# Covering a Mixed Helical Face on a Kinase: A Study in Side-Chain Swaps

The surface covered by the binder is mostly helical, a shallow face where small residues such as glycine, serine and threonine lie among greasy leucines and isoleucines, with acidic residues toward one edge and a flexible chain start nearby. It belongs to a bifunctional hydroxymethylpyrimidine kinase/phosphomethylpyrimidine kinase from Eubacteriales, an enzyme of thiamin biosynthesis. The binder is a 90-residue minibinder. Every structure and every verdict on binding here is computed; none has been measured.

Target sequence: MVTPNLTEALILIGENLNNTNLNESNLVNIAKQVSNLGPSKVVITGIKIKDYIYNLSFDKNLDEAYFTSSPFNNISYSGTGDIFTSILTGMILNGHSLKNSVIKANNFISNVISYTSKFDTDRNDGVMFEMFLNELTN

Starting binder sequence: SREAILDVIDRVLGIEDEVSGRSDDPRLKAMVRRNGRRVRRMRRESARTGRLSDPAAIRMFAGLTAILRRGGYSSAEVRAIILDSVADLQ

Backbone model:
């Protein structure tokens, strides 16, 4: 499984962002091309279109693509990309489908952002993820 | 499977111990000790039940991520290390 952002995915397949039309069909084709490099599971993260951020998952074995979205106005915290991969990997380990794993990861990140915003902290303090984890434990 | 879960847990523990062994940072070493105690408890439970709960799995990989970030790994390196730990389960 690989979890590139859009720029990294384009580099992997030898494409240029300036030459890429960001519609659903083209994004799914990008994910399929990344999957053809070897990995059966691909998640392209951080796809910014207008006011929304999308994550595109593609499972080659199911021939299944799925988009998740959130408003672009969400505060971006430093290092959330690797936290997303951490959550996604944990769900895959537990036998969840790629689609359900991405849904759970997106919901968890949205909850972390909501929780962190209540404390009026500097958004460069991505460590609020650790505080949120402490809220989840017994 | 039980064996697959335990193998992944053992890989996570091994990575954290290796990162700690390369470092003189006392805060990183403390993080590894603390997370290692938690993950070994999870391993014992998983050995008995054949299962790892969703919250436990998330906490294990989030702990690994925090250790790798403190250890000076880039976001891309962290993602690669995490994904490699489960590569054999595909």
């Amino acid at each position: 499984m690989v979890t590139p952002n859009l720029t990294e995915a384009l580099i992997l397949i030898g494409e240029n962002l300036n030459n890429t039309n960001l519609n659903e069909s083209n994004l799914v084709n990008i994910a399929k091309q990344v999957s053809n490099l070897g990995p059966s599971k691909v998640v392209i993260t951080g796809i910014k279109i207008k006011d929304y951020i999308y994550n595109l998952s593609f499972d080659k074995n199911l021939d299944e693509a799925y988009f998740t979205s959130s408003p672009f106005n969400n505060i971006s915290y430093s290092g959330t990309g690797d936290i997303f991969t951490s959550i996604l990997t944990g769900m895959i380990l537990n036998g969840h489908s790629l689609k359900n794993s991405v849904i759970k990861a997106n919901n968890f990140i949205s909850n972390v952002i909501s929780y962190t915003s209540k404390f009026d902290t500097d958004r460069n303090d991505g460590v609020m993820f650790e505080m949120f984890l402490n809220e989840l434990t017994n | 499977s039980r064996e697959a879960i335990l193998d992944v847990i053992d890989r996570v523990l091994g990575i954290e111990d290796e990162v700690s062994g390369r470092s003189d940072d006392p805060r990183l070493k403390a993080m590894v000790r603390r997370n290692g105690r938690r993950v070994r408890r999870m391993r014992r439970e998983s050995a008995r039940t054949g299962r790892l709960s969703d919250p436990a799995a998330i906490r294990m990989f989030a702990g690994l991520t925090a250790i790798l970030r403190r250890g000076g790994y880039s976001s891309a390196e962290v993602r690669a290390i995490i994904l490699d730990s489960v590569a054999d389960l595909q």

Two binder helices, the third and fourth, do most of the covering. In the starting model, the binder's F61 sits among the target's S86, T89, G90 and L93, while the binder's R79 and R69 face the target's acidic E8 and D82. Each variant below is compared with the baseline, the best design so far.

## A87D

Binder residue A87 lies on helix 4 and has no lasting contact with the target. The swap gives it a negative charge.

For the binder carrying A87D, the predicted association with the target is on par with the baseline, which stays unchanged. D87 only grazes the target's M1. A position with so little contact probably has little to gain or lose.

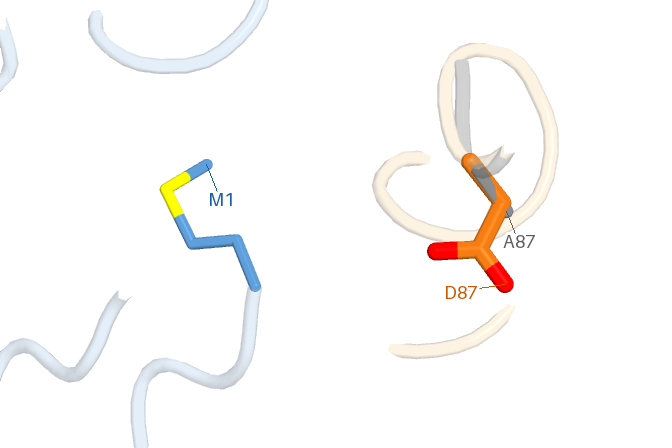
The A87D swap beside target residue M1, with the old side chain gray, the new one orange and the target blue. These views use one predicted model apiece and draw its polar contacts as dashes; some don't hold up in repeat predictions, and the text doesn't count them.

## R79N

R79, on binder helix 4, forms a salt bridge with the target's E8 and packs against D82 and T85. The swap puts a shorter, uncharged side chain there.

When R79N is introduced into the baseline, predicted binding declines, and R79 is kept. N79 hydrogen-bonds to the target's T3 and T85 but no longer pairs with E8. The likely reason is the lost positive charge beside an acidic patch.

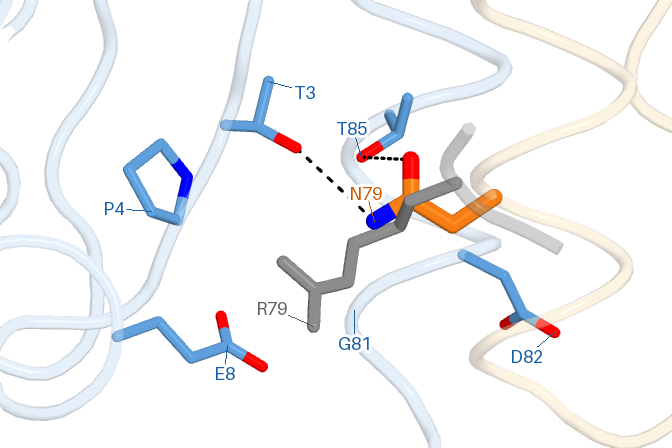
The R79N swap near target residues T3, E8, D82 and T85.

## F61S

F61, on binder helix 3, packs against the target's S86, T89, G90 and L93. Serine is much smaller and polar.

Predicted binding strength for the F61S variant is far lower than for the baseline, which stands. The model gives no reliable placement for S61, so its contacts cannot be read. Losing a large aromatic group from a greasy contact is a plausible cause.

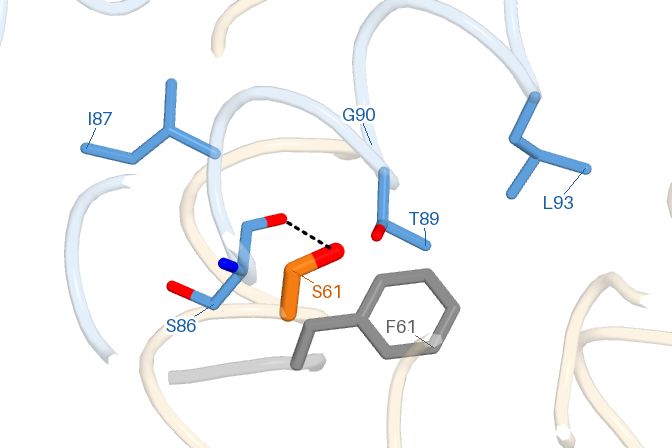
The F61S swap near target residues S86, T89, G90 and L93.

## R59L

R59, on binder helix 3, hydrogen-bonds to the target's N134 and packs against T137. Leucine offers a greasy side chain with no charge.

The expected effect of R59L on affinity is detrimental, and the baseline keeps its arginine. L59 packs on the target's L133 instead. That greasy contact apparently does not repay the lost hydrogen bond.

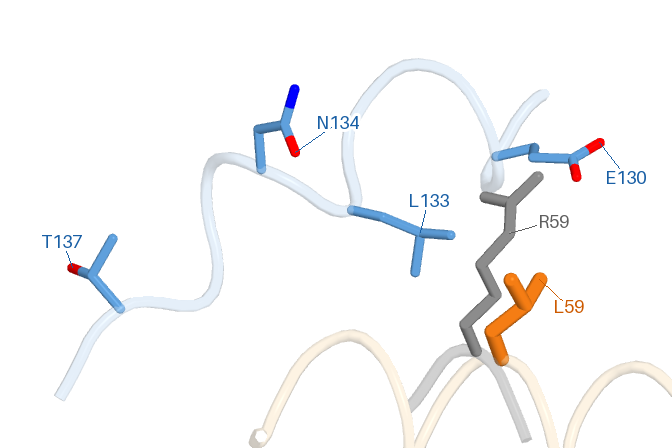
The R59L swap near target residues L133, N134 and T137.

## F61L

The baseline still has F61 against the target's S86, T89, G90 and L93. This swap keeps the side chain greasy but removes the aromatic ring.

Our calculations indicate that F61L strongly disfavors complex formation with the target, so F61 stays. L61 still meets S86 and T89 but loses G90 and L93. Leucine is probably too small to cover the area the ring covers.

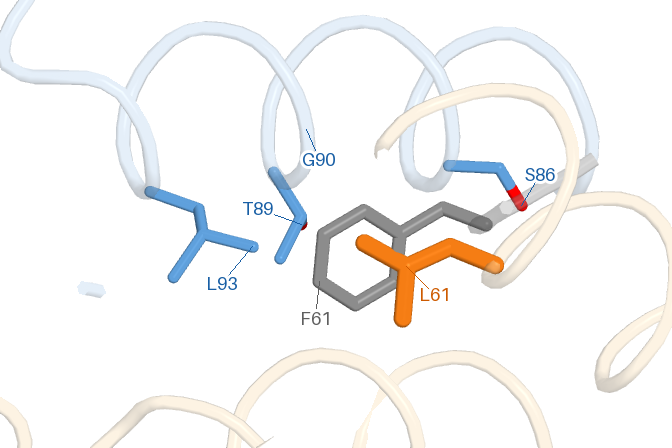
The F61L swap near target residues S86, T89, G90 and L93.

## A62M + R79K + L83S + V86S

Four swaps arrive together. On binder helix 3, A62 packs on the target's F129. On helix 4, R79 pairs with E8 and packs on D82 and T85, L83 touches M1, V2, T3 and T85, and V86 packs on T89.

The affinity of this variant for the target is estimated to be lower than that of the baseline, which is retained. M62 reaches the target's I83, F129 and L133, and K79 keeps the salt bridge with E8. S83 and S86, however, make only glancing contact. Trading two greasy side chains for small polar ones may explain the decline, but the four effects cannot be separated.

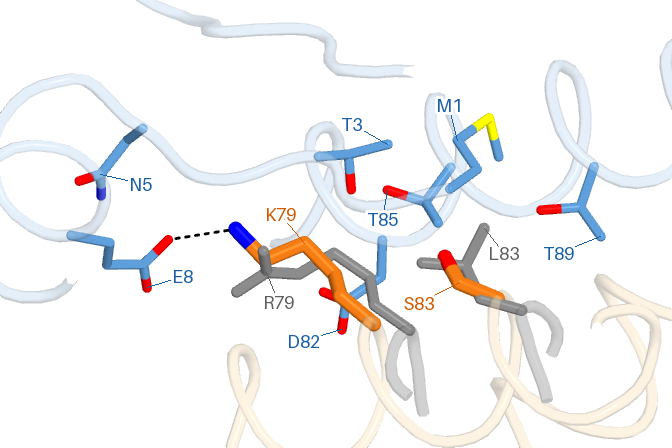
The R79K and L83S swaps near target residues M1, T3, E8, D82 and T85.

## L83V

Binder residue L83 packs against the target's M1, V2, T3 and T85. Valine is also greasy, but shorter.

For the binder carrying L83V, the predicted association with the target is on par with the baseline, and L83 remains. V83 touches only M1, which suggests that this side chain's other contacts contribute little.

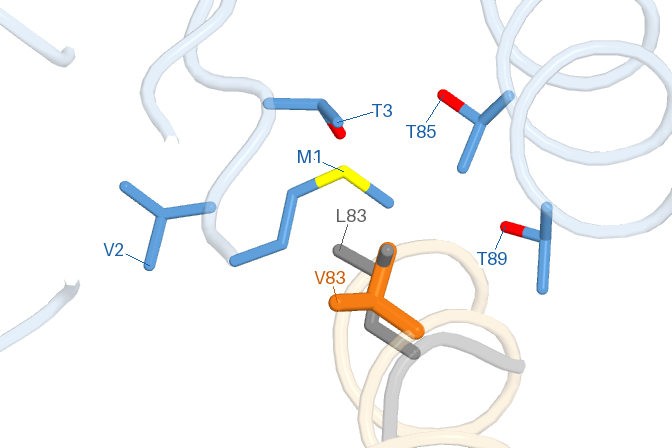
The L83V swap near target residues M1, V2, T3 and T85.

## L83M

The same L83, with the same four target neighbors, now gives way to methionine, which is longer and more flexible.

When L83M is introduced into the baseline, predicted binding falls sharply, and L83 remains. M83 touches all four of the old neighbors, so its own contacts do not explain the size of the drop.

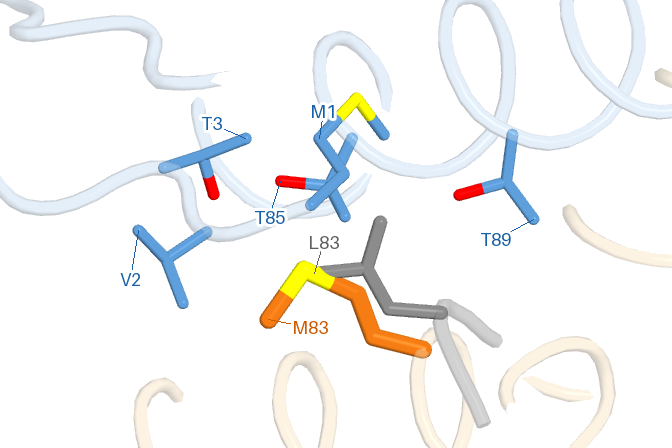
The L83M swap near target residues M1, V2, T3 and T85.

## V86I

V86, on binder helix 4, packs on the target's T89. Isoleucine adds a little greasy bulk.

Predicted binding strength for the V86I variant is higher than for the baseline, and this design becomes the new baseline. I86 still packs on T89 and now also reaches the target's I92 and L93. The larger side chain likely buries more greasy surface.

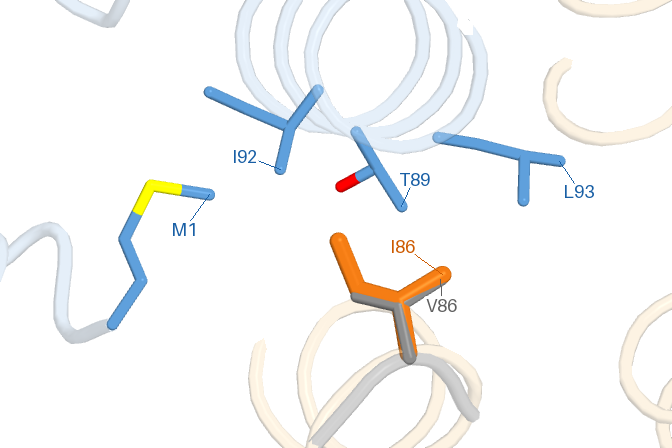
The V86I swap near target residues T89, I92 and L93.

## A62I

A62, on binder helix 3, packs on the target's F129. The swap replaces a very small side chain with a bulkier, greasy one.

The expected effect of A62I on affinity is beneficial, and the variant is carried forward as the baseline. I62 packs on the target's I83 rather than F129. Elsewhere, the binder's Q90 exchanges a hydrogen bond to the backbone of M1 for one to K41. Added greasy contact at position 62 is a reasonable explanation.

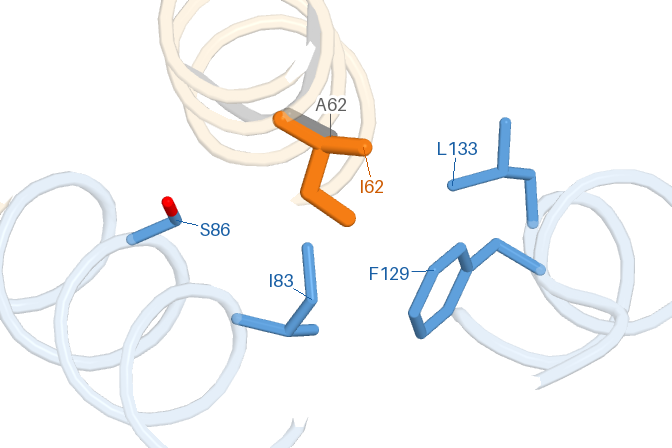
The A62I swap near target residues I83 and F129.

## D54V + A76F + I82V + L83A

Again four swaps come together. On binder helix 3, D54 hydrogen-bonds to the target's N94 and H96 and packs on M91 and H96. On helix 4, A76 only grazes E8, I82 packs on T89, and L83 touches M1, V2, T3 and T85.

Our calculations indicate that this combination favors complex formation with the target, and it becomes the new baseline. V54 packs on the target's N94 and L136, F76 on E8 and L12, V82 on T85 and T89, and A83 on M1 alone. New greasy contacts at 54 and 76 may outweigh the lost polar ones, though this result alone cannot assign credit among the four.

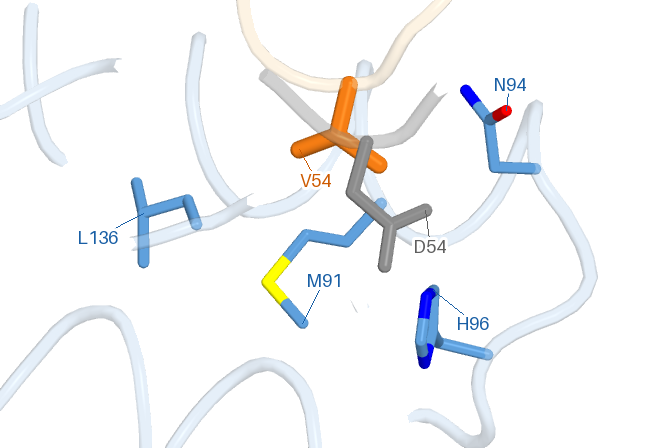
The D54V swap near target residues M91, N94, H96 and L136.

## F61V

In the new baseline, F61 still packs on the target's S86, T89, G90 and L93. Valine is greasy but much smaller.

The affinity of the F61V variant for the target is estimated to be far lower than that of the baseline, which stands. V61 keeps S86 and T89 but loses G90 and L93, as leucine does. Insufficient size is again the likely fault.

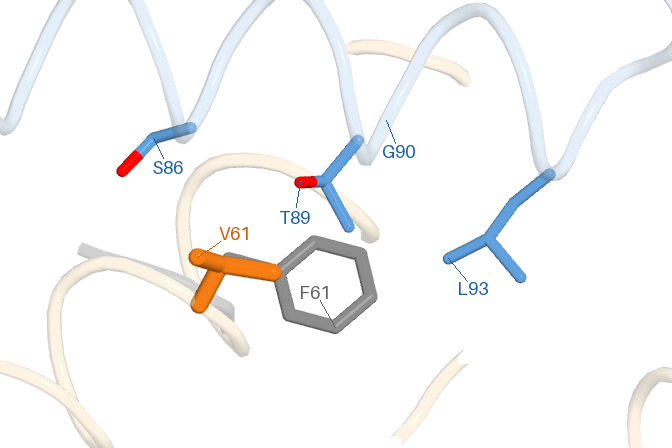
The F61V swap near target residues S86, T89, G90 and L93.

## L89I

L89, near the end of binder helix 4, packs on the target's L93. Isoleucine has the same number of atoms, branched differently.

For the binder carrying L89I, the predicted association with the target is on par with the baseline, which keeps L89. I89 only brushes L93, so the binder seems to tolerate a looser contact here.

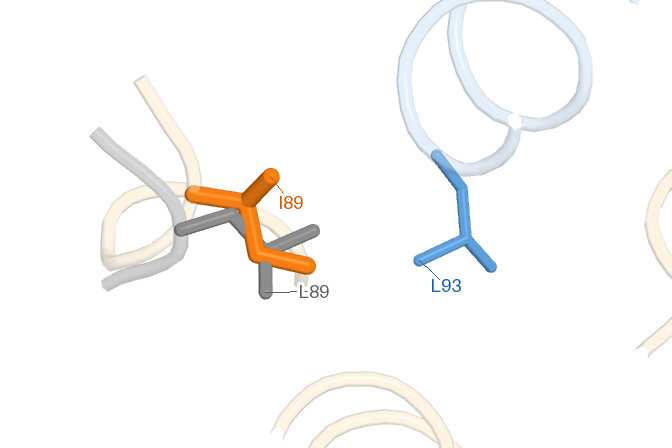
The L89I swap beside target residue L93.

## R69S

R69, on binder helix 3, forms a salt bridge with the target's D82. Serine is short and uncharged.

When R69S is introduced into the baseline, predicted binding holds steady, and R69 stays. S69 hardly meets D82, so this salt bridge appears to add little overall.

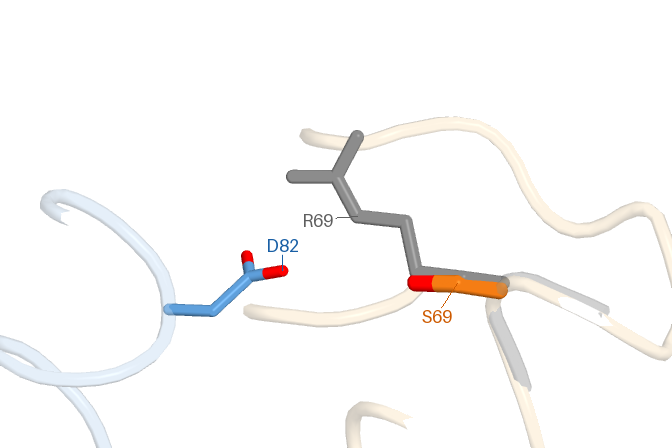
The R69S swap beside target residue D82.

## I5L + F61Y + R69A + V82H

Binder residue I5, on helix 1, only grazes the target's L93. F61 packs on S86, T89, G90 and L93, R69 pairs with D82, and V82 packs on T85 and T89.

Predicted binding strength for this variant is far lower than for the baseline, which is kept. L5 packs on L93, Y61 loses L93, A69 has no lasting contact, and H82 packs on T85 and S86 and hydrogen-bonds to S86. Placing polar groups at 61 and 82 may be costly, but the swaps are not tested separately here.

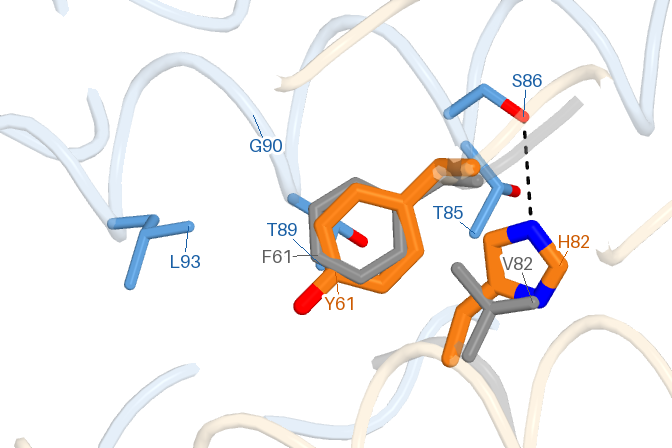
The F61Y and V82H swaps near target residues T85, S86, T89, G90 and L93.

## F76A

F76, on binder helix 4, packs on the target's E8 and L12. This swap restores the original alanine.

The expected effect of F76A on affinity is detrimental, and F76 stays. A76 only grazes E8 and loses L12. The result supports a favorable role for F76 in this baseline, probably through its large greasy surface.

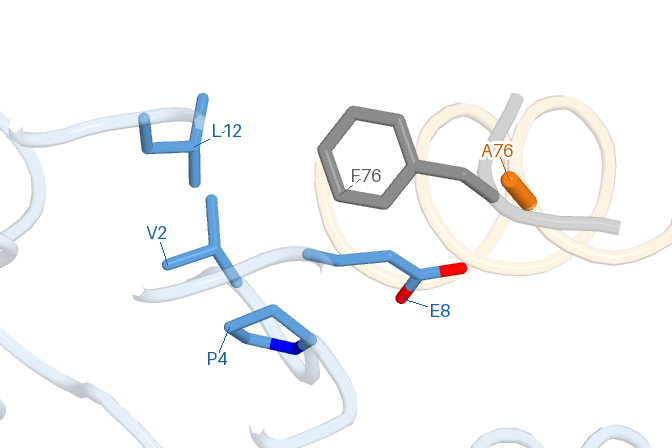
The F76A swap near target residues E8 and L12.

## S53A

S53, in the loop before binder helix 3, lightly touches the target's N94. Alanine removes its hydroxyl group.

Our calculations indicate that S53A is neutral toward complex formation with the target, and the baseline is unchanged. A53 makes only slight contact with N94 and N138, so the hydroxyl is apparently not needed.

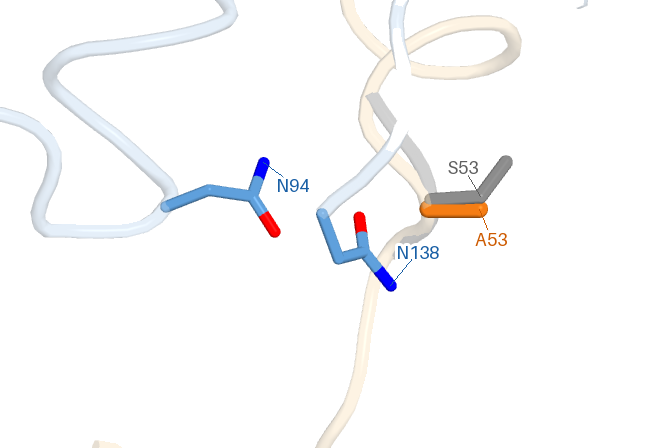
The S53A swap near target residues N94 and N138.

## R79I

R79 now pairs with the target's E8, hydrogen-bonds to the backbone of T3, and packs on G81 and T85. Isoleucine keeps some bulk but has no charge.

The affinity of the R79I variant for the target is estimated to be lower than that of the baseline, which keeps R79. I79 still packs on G81 and T85, but the salt bridge and hydrogen bond are gone. Their loss is the likely reason.

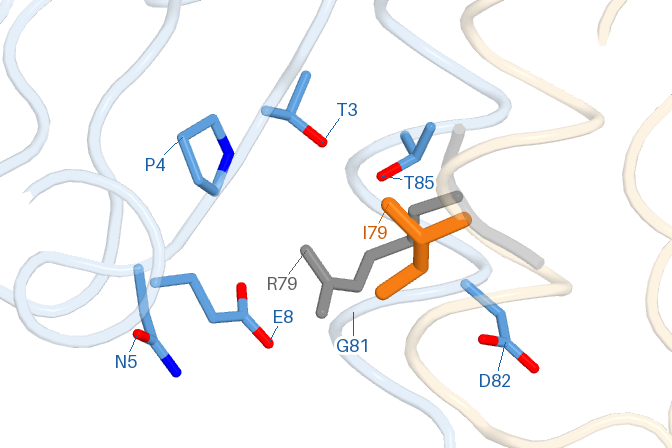
The R79I swap near target residues T3, E8, G81 and T85.

## The final design

The best design carries D54V, A62I, A76F, I82V, L83A and V86I, and is predicted to bind far better than the starting design.

Final binder sequence: SREAILDVIDRVLGIEDEVSGRSDDPRLKAMVRRNGRRVRRMRRESARTGRLSVPAAIRMFIGLTAILRRGGYSSFEVRAIVADSIADLQ

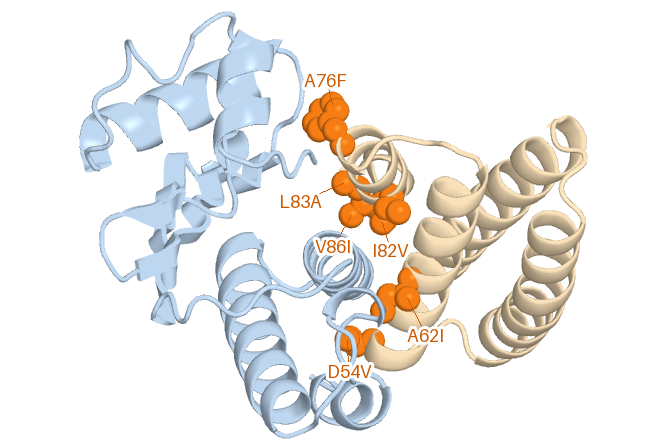
The whole final complex, with the target pale blue, the binder pale orange and the changed side chains as orange spheres.

## What this target wants from a binder

The predictions favor a large aromatic side chain at binder position 61, set against the target's S86, T89, G90 and L93. Phenylalanine is the best residue tried: serine, leucine and valine are each far worse, and tyrosine appears only in a losing combination. Around it, they favor isoleucine at 62 and 86, and phenylalanine at 76 near the target's E8 and L12.

Position 79 calls for arginine facing E8; asparagine and isoleucine both weaken predicted binding, while lysine is untested alone. Arginine is also preferred to leucine at 59. Not every charge matters equally, since the salt bridge from R69 to D82 seems dispensable.

Position 83 tolerates valine but not methionine, and alanine is accepted within a winning combination. The separate value of V54, V82 and A83 remains open. Positions 53, 87 and 89 tolerate the swaps tried. Above all, the predictions advise against shrinking F61 or removing the charge at R79.